# Fitting a nanobody to the helical face of HapK

A glutamate projects from a helix of HapK, a REDY-like protein from Actinomycetota, and the starting nanobody met it with both side chains and backbone. That helix, a second helix and a short loop made up the site. No binding was measured: every structure and outcome here was computed by a model that predicts structures.

Target sequence: MTRVFFFNRLSEGVEGADYERWVREVDYPKARSIPSVRSYEVIRVDGPLRDSGVDYDYIEVVEIEDLDHYRSDLAALPGREEFVTELRSYVGPADAVHGTLIE

Starting nanobody: EVQLVESGGGLVQAGGFLRLSCELRGSTSSGIVSAWFRQAPGKEREFVAGMLFNGTTTEFVKGRFTISRDNAKSTVYLQMSSLKPEDTAIYFCARGFSLLLLARGEGADYWGRGTQVTVSS

Here is the predicted structure of the unmutated complex.
Amino acid sequence: MTRVFFFNRLSEGVEGADYERWVREVDYPKARSIPSVRSYEVIRVDGPLRDSGVDYDYIEVVEIEDLDHYRSDLAALPGREEFVTELRSYVGPADAVHGTLIE
Amino acid sequence: EVQLVESGGGLVQAGGFLRLSCELRGSTSSGIVSAWFRQAPGKEREFVAGMLFNGTTTEFVKGRFTISRDNAKSTVYLQMSSLKPEDTAIYFCARGFSLLLLARGEGADYWGRGTQVTVSS
Repeated sequence: MTRVFFFNRLSEGVEGADYERWVREVDYPKARSIPSVRSYEVIRVDGPLRDSGVDYDYIEVVEIEDLDHYRSDLAALPGREEFVTELRSYVGPADAVHGTLIE
Repeated sequence: EVQLVESGGGLVQAGGFLRLSCELRGSTSSGIVSAWFRQAPGKEREFVAGMLFNGTTTEFVKGRFTISRDNAKSTVYLQMSSLKPEDTAIYFCARGFSLLLLARGEGADYWGRGTQVTVSS
């Protein structure tokens, strides 16, 4: 099982509450319908744990079967371009990584 | 009380131009996605144009209708050009949180009362 992490910042002038409503009403239904996605969660960052200069606003946590299936499913996703355009109106991706849980 | 107030409709000759306005009045509530719809007599309301918070637009009547805004006036515009008799309808503005939902006629937090556009041949 692969996990994917997206570190995002709110777009300038966007209220967190508006993005969070969009996550519940649009994002969760769409992302969780992707066949290779086992779970999808969005975490509001309440603040840095240390004085490190890290300034992400939200973290998307995705559990997927594997990258190949995930990329294939995304390429075939109905309405993908419109969905990504709307997502980017709320948040800009800052960083993204993928990895495997150490048991 | 939040109110969307459309204006700028009227009677115009085919090939003419109109600019519709939609002013947000009342509360400073955050409805961040704006859209225009139209409804001709005996037809379902249909999506015309929308604008995301970041200014990205989607238009049903490409090349003829353009959506724009003036944030200082809390106003969204629909610039209509090359008008045709089939553009005759009541034009409504709406605000919501998702253009994907608004384009399907869903997710509107506020609707205006509408402004009539009549295009004579």

Residues are numbered sequentially along each chain, not by an antibody scheme. The glutamate was target E86. The binder's CDR3 spanned both helices, CDR2 lay near target S89 and the loop, and CDR1 reached target D18 and Y90. Each design was made from the best design so far and compared with it.

## Design 1: L100F

Binder L100, in CDR3, rested against target E82, F83 and E86, with a backbone hydrogen bond to E86. Introduced into the starting design, L100F produced a predicted loss in binding. The variant could not be placed reliably, perhaps because a rigid ring needed more room than the helix allowed.

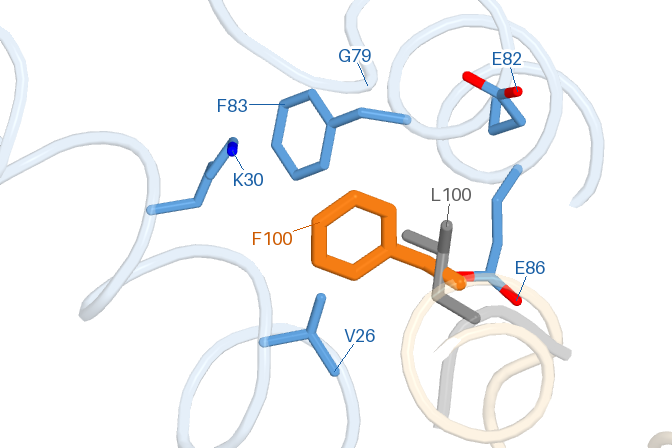
L100F near target E82, F83 and E86, with the old side chain gray, the new one orange and target residues blue. Here and below, any dashes link polar atoms that lie close in one sampled model; a bond that most other predictions lack is treated as absent in the text.

## Design 2: S98G

Binder S98, also in CDR3, formed a hydrogen bond with target E86. With S98G, predicted binding went down sharply, and no dependable complex emerged. Glycine has no hydroxyl to offer a carboxylate, and it may also have loosened the loop.

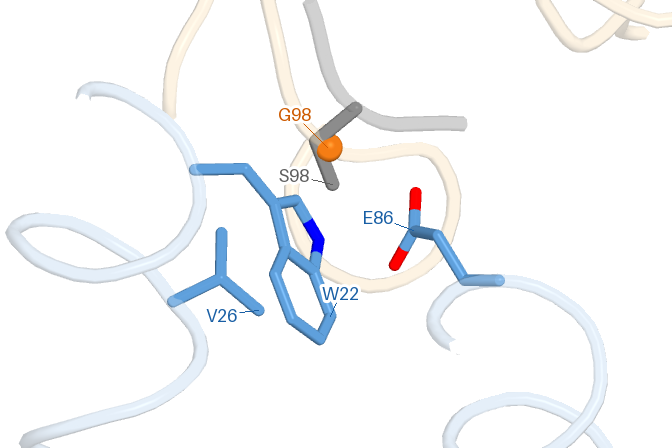
S98G beside target W22, V26 and E86.

## Design 3: L101P

Binder L101 made a nonpolar contact between CDR3 and target V26. According to the prediction, the L101P variant bound far worse than the best design so far. Its position on the target was uncertain. Proline lacks leucine's reach and restricts the backbone, and either could have mattered.

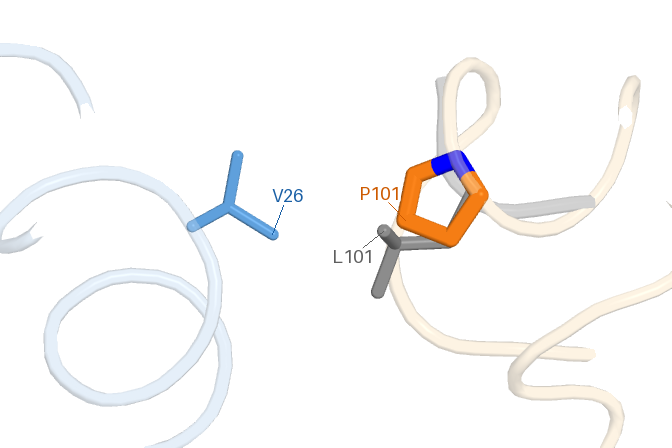
L101P beside target V26.

## Design 4: L100I

L100I moved the branch point of the binder side chain that lay against target E82, F83 and E86. According to the structural model, it increased binding, and it was carried forward. Isoleucine kept the same neighbors, although the backbone hydrogen bond to E86 was not seen in this model. Its shape may have fitted the helix better, but the contacts alone did not explain the gain.

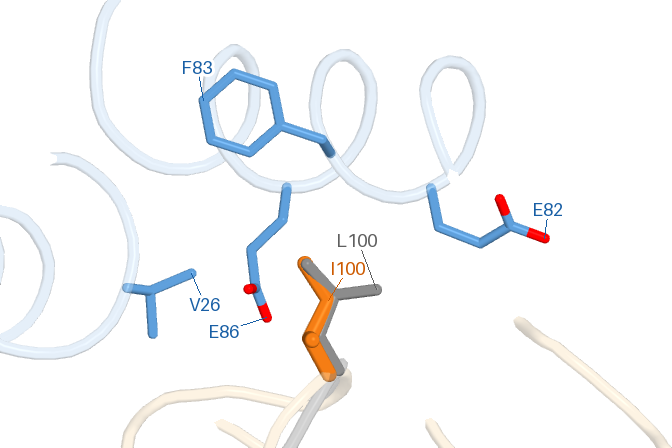
L100I among target V26, E82, F83 and E86.

## Design 5: F97I

Binder F97, in CDR3, lay across target R21, W22 and E25, and its backbone formed a hydrogen bond with Y90. Introducing F97I produced essentially no net change in predicted binding, so F97 stayed. Isoleucine preserved all these contacts, suggesting that nonpolar bulk could serve here without an aromatic ring.

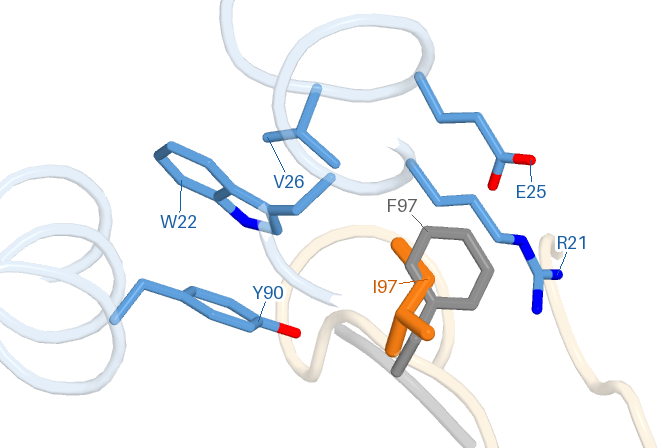
F97I with target R21, W22, E25 and Y90.

## Design 6: I100Y

I100Y put a phenol ring where the binder's isoleucine met target E82, F83 and E86. Predicted binding fell steeply, and the model settled on no trustworthy arrangement. Together with the phenylalanine result, this suggested that aromatic rings were too bulky for the position.

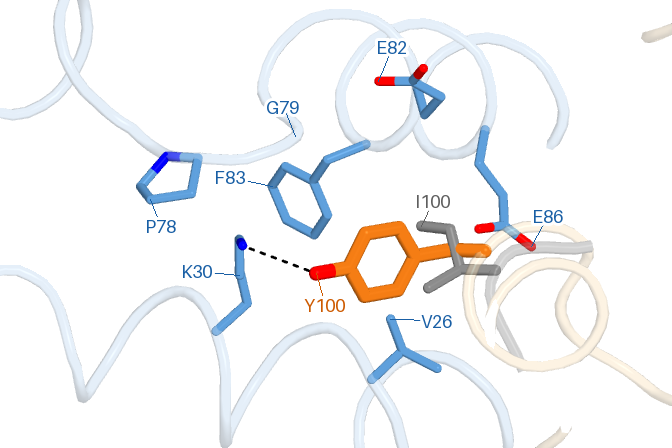
I100Y near target E82, F83 and E86.

## Design 7: S98T

S98T added a methyl group to the binder serine that bonded to target E86. The variant was predicted to bind far worse than the best design so far, and its placement was unreliable. Threonine still has a hydroxyl, so that group alone was evidently not enough. The extra branch may have crowded the site or turned the hydroxyl away.

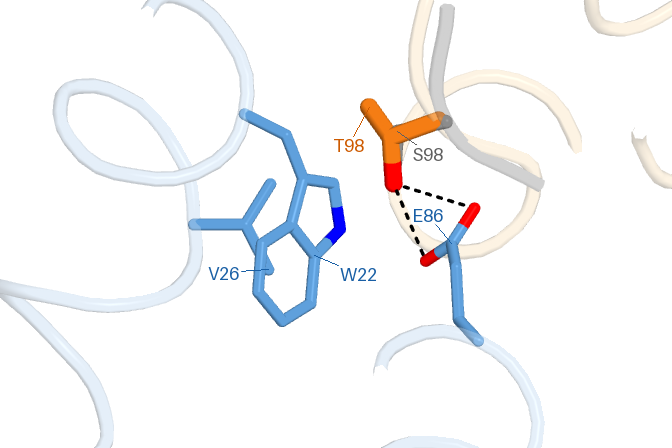
S98T beside target W22, V26 and E86.

## Design 8: F53P

Binder F53, in CDR2, leaned on the target loop at G13 and V14. In the structural model, F53P increased binding, and it was retained. Proline lay against target S89 and Y90 instead. Removing the large ring may have let CDR2 sit more comfortably against the end of the helix.

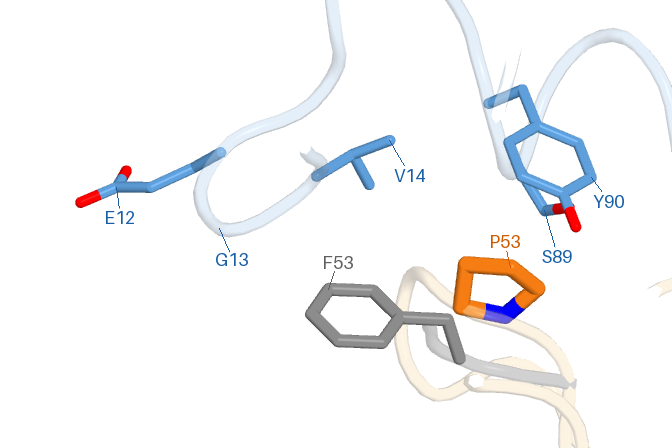
F53P between target G13 and V14 and target S89 and Y90.

## Design 9: S98F

S98F exchanged the binder's hydrogen-bonding partner for target E86 for a large nonpolar ring. It produced a large predicted loss in binding and left no credible docked structure. With glycine, threonine and phenylalanine all faring badly, the position appeared to need both serine's hydroxyl and its small size.

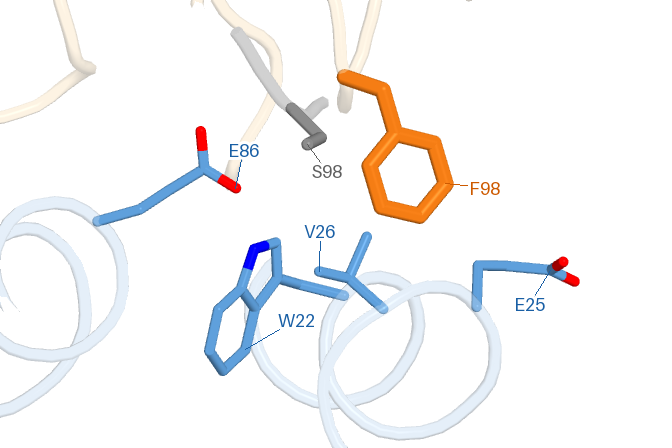
S98F laid onto the earlier design's pose, near target W22, E25, V26 and E86.

## Design 10: L101G

L101G removed the binder side chain that touched target V26. Computed binding went down markedly. Glycine made no lasting contact with the target, and although binder F97 now reached V26, that did not compensate. As with proline, the likely costs were the lost leucine contact and an altered loop backbone.

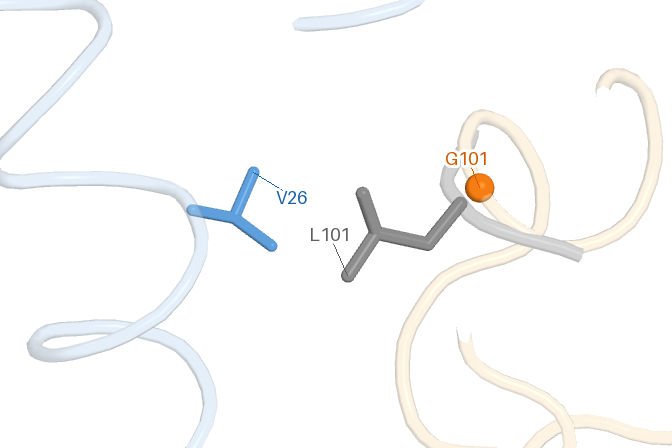
L101G beside target V26.

## Design 11: S29H + A103R

Neither binder S29, in CDR1, nor A103, in CDR3, had a persistent contact with the target. According to the prediction, the S29H + A103R variant bound better, and both substitutions were kept. H29 formed a hydrogen bond with target D18, while R103 had no stable partner in this model. The new bond was a plausible contributor, as was added positive charge near an acidic site, but neither substitution was tested alone.

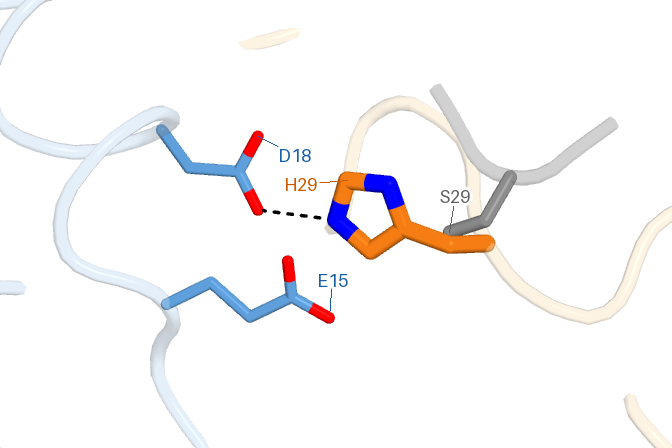
S29H near target E15 and D18.

## Design 12: N54S

Binder N54, in CDR2, rested against target S89. According to the model, N54S decreased binding. Serine still touched S89, so the contacts gave no clear explanation, though the shorter side chain may have covered it less fully.

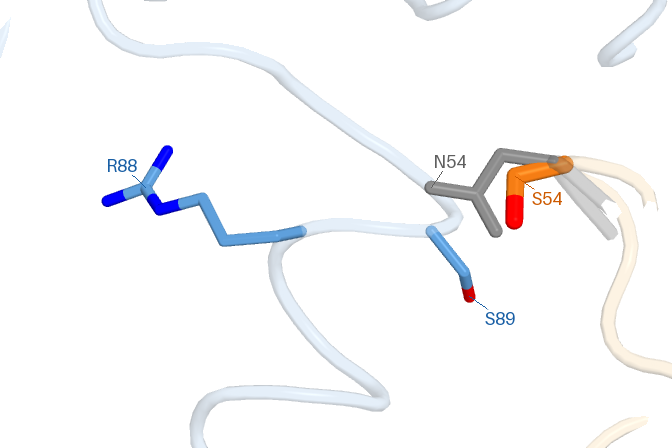
N54S beside target R88 and S89.

## Design 13: L52H

Binder L52, in CDR2, lay along target T85, E86 and S89. Introduced into the best design so far, L52H produced no appreciable change in predicted binding and was not adopted. Histidine reached the same residues. This fairly polar stretch of helix seemed to accept either side chain, perhaps because their sizes are similar.

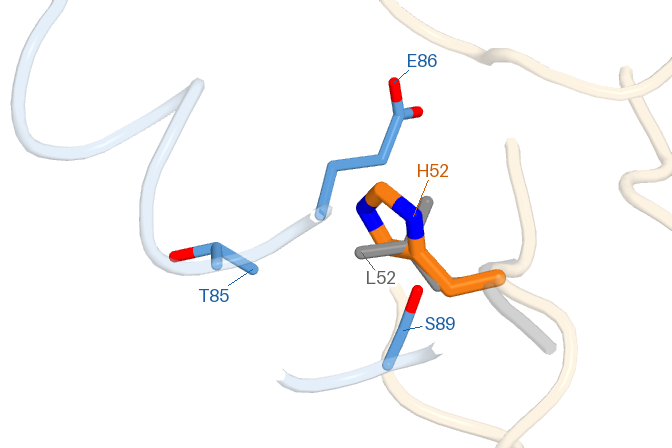
L52H along target T85, E86 and S89.

## Design 14: D109Y

Binder D109, in CDR3, formed a salt bridge with target R21. With D109Y, predicted binding went up, and the substitution was carried forward. Tyrosine gave up the salt bridge but lay against target D18 and formed a hydrogen bond with it. Exposed salt bridges often contribute little, because water competes for both charges. The exchange also removed a negative charge near an acidic surface, which may have helped.

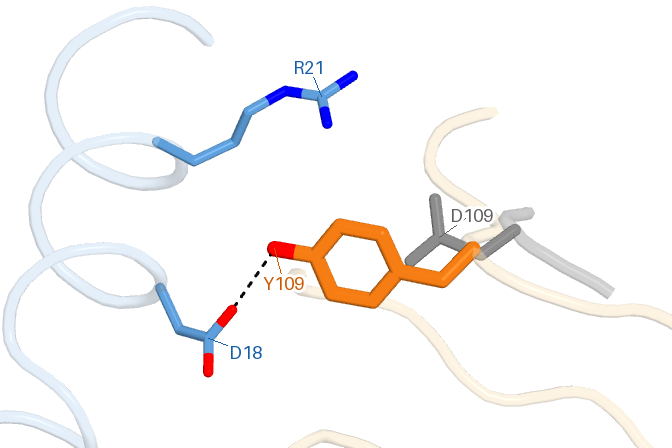
D109Y beside target D18 and R21.

## Design 15: I100D

By this stage, binder I100 touched target E82 and E86 and showed the backbone hydrogen bond to E86. The I100D variant was predicted to bind worse than the best design so far. Aspartate only grazed E86, and a salt bridge that had by now appeared between binder R103 and target E82 was lost. A carboxylate between two glutamates was probably repelled, besides offering less nonpolar surface.

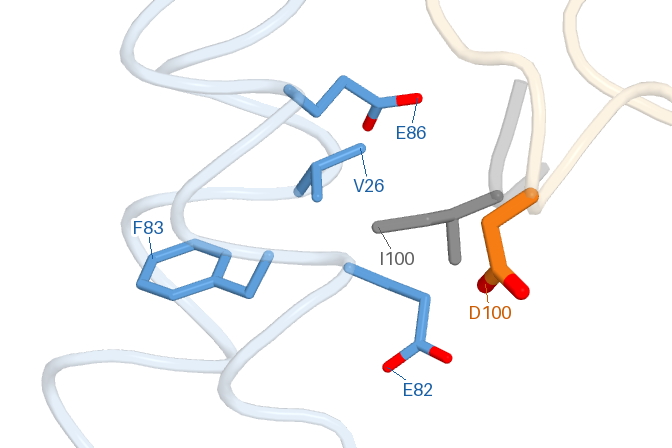
I100D among target V26, E82, F83 and E86.

## Design 16: F97Y

F97Y added a hydroxyl to the binder ring that covered target R21, W22 and E25. According to the structural model, it left binding about the same, and phenylalanine was kept. Tyrosine lost the W22 contact but held those with R21 and E25, along with the backbone bond to Y90. The position again seemed tolerant of a bulky, uncharged side chain.

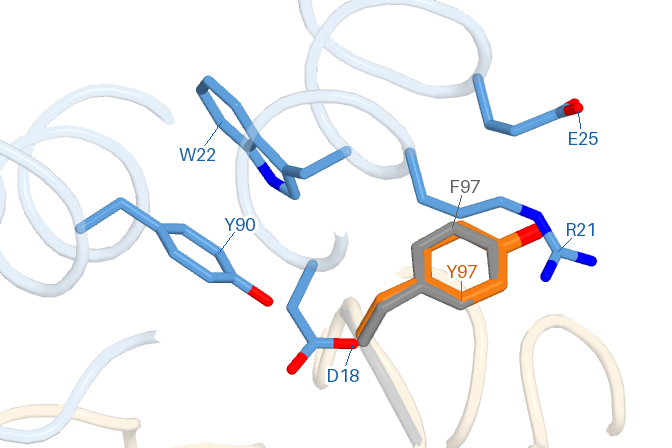
F97Y with target R21, W22, E25 and Y90.

## Design 17: F97D

F97D replaced the same binder ring, over target R21, W22 and E25, with a short acid. It produced a large loss in predicted binding. Aspartate formed a salt bridge with R21 and kept the backbone bond to Y90, but it lost W22 and sat close to the like charge of E25. The binder shifted, H29 lost contact with target D18, and Y109 lost its hydrogen bond there. The new ion pair apparently could not offset the repulsion and missing bulk.

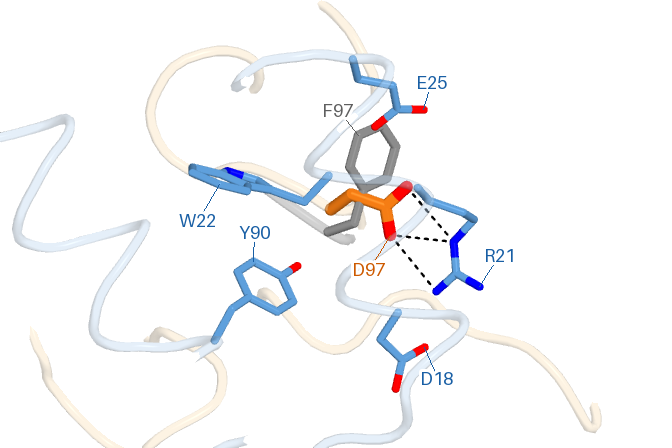
F97D with target D18, R21, W22, E25 and Y90.

## Design 18: I32T + L52S

Binder I32, in CDR1, now touched target D18, while L52 lay along T85, E86 and S89. With I32T + L52S, computed binding went down. T32 only brushed D18, S52 scarcely reached S89, and binder P53 lost its contact with S89. Smaller, more polar side chains probably left the interface less well filled, but the loss could not be assigned to either substitution.

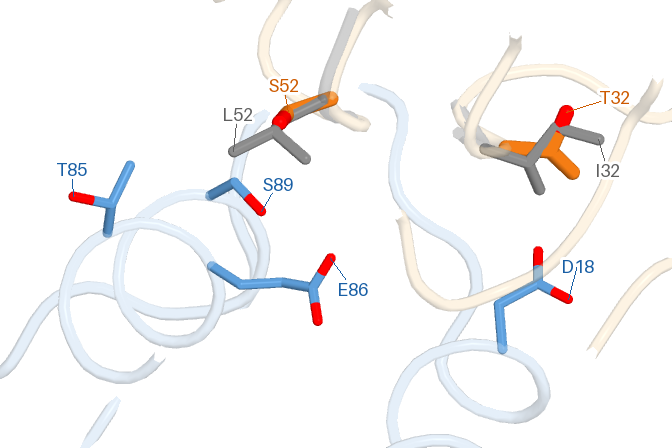
I32T + L52S near target D18, T85, E86 and S89.

## Design 19: P53G

Binder P53 rested against target S89 and Y90. According to the prediction, the P53G variant bound much like the best design so far, and proline stayed. Glycine made only a glancing contact with target V14. The earlier gain at this position therefore probably owed more to removing phenylalanine than to proline's own contacts or rigidity.

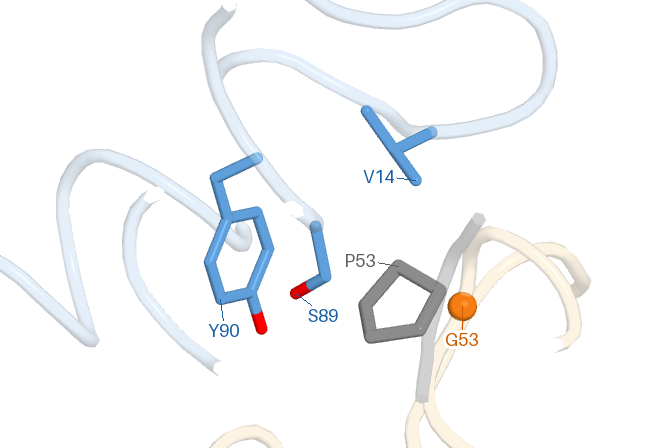
P53G near target V14, S89 and Y90.

## What the target favors

The best design overall, from design 14, carried S29H + F53P + L100I + A103R + D109Y. It was predicted to bind far better than the start, and its interface was modelled with confidence.

Final nanobody: EVQLVESGGGLVQAGGFLRLSCELRGSTHSGIVSAWFRQAPGKEREFVAGMLPNGTTTEFVKGRFTISRDNAKSTVYLQMSSLKPEDTAIYFCARGFSLILLRRGEGAYYWGRGTQVTVSS

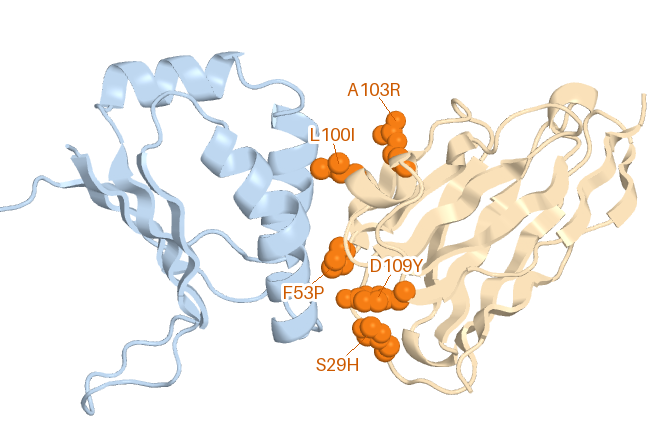
The final complex, with the target pale blue, the binder pale orange and side chains that differ from the start as orange spheres.

The predictions favored a closely fitted CDR3 around target E86, which took hydrogen bonds from binder S98 and the backbones of L99 and I100. Position 98 needed serine among the residues tried. Position 100 favored a branched aliphatic side chain, isoleucine over leucine, and position 101 favored leucine against target V26. Position 97 accepted phenylalanine, isoleucine or tyrosine.

Around this core, the favored design offered target D18 hydrogen bonds from binder H29 and Y109, with I32 alongside, and paired R103 with target E82, although H29 and R103 were only introduced together. In CDR2, the predictions favored leucine or histidine at 52, a small residue such as proline or glycine at 53, and asparagine over serine at 54.

They argued against aromatic rings at binder positions 98 and 100, glycine or proline at 101, and shrinking 32 and 52 together. They also disfavored negative charge at 97 and 100, beside the target's glutamates, even where it offered a salt bridge.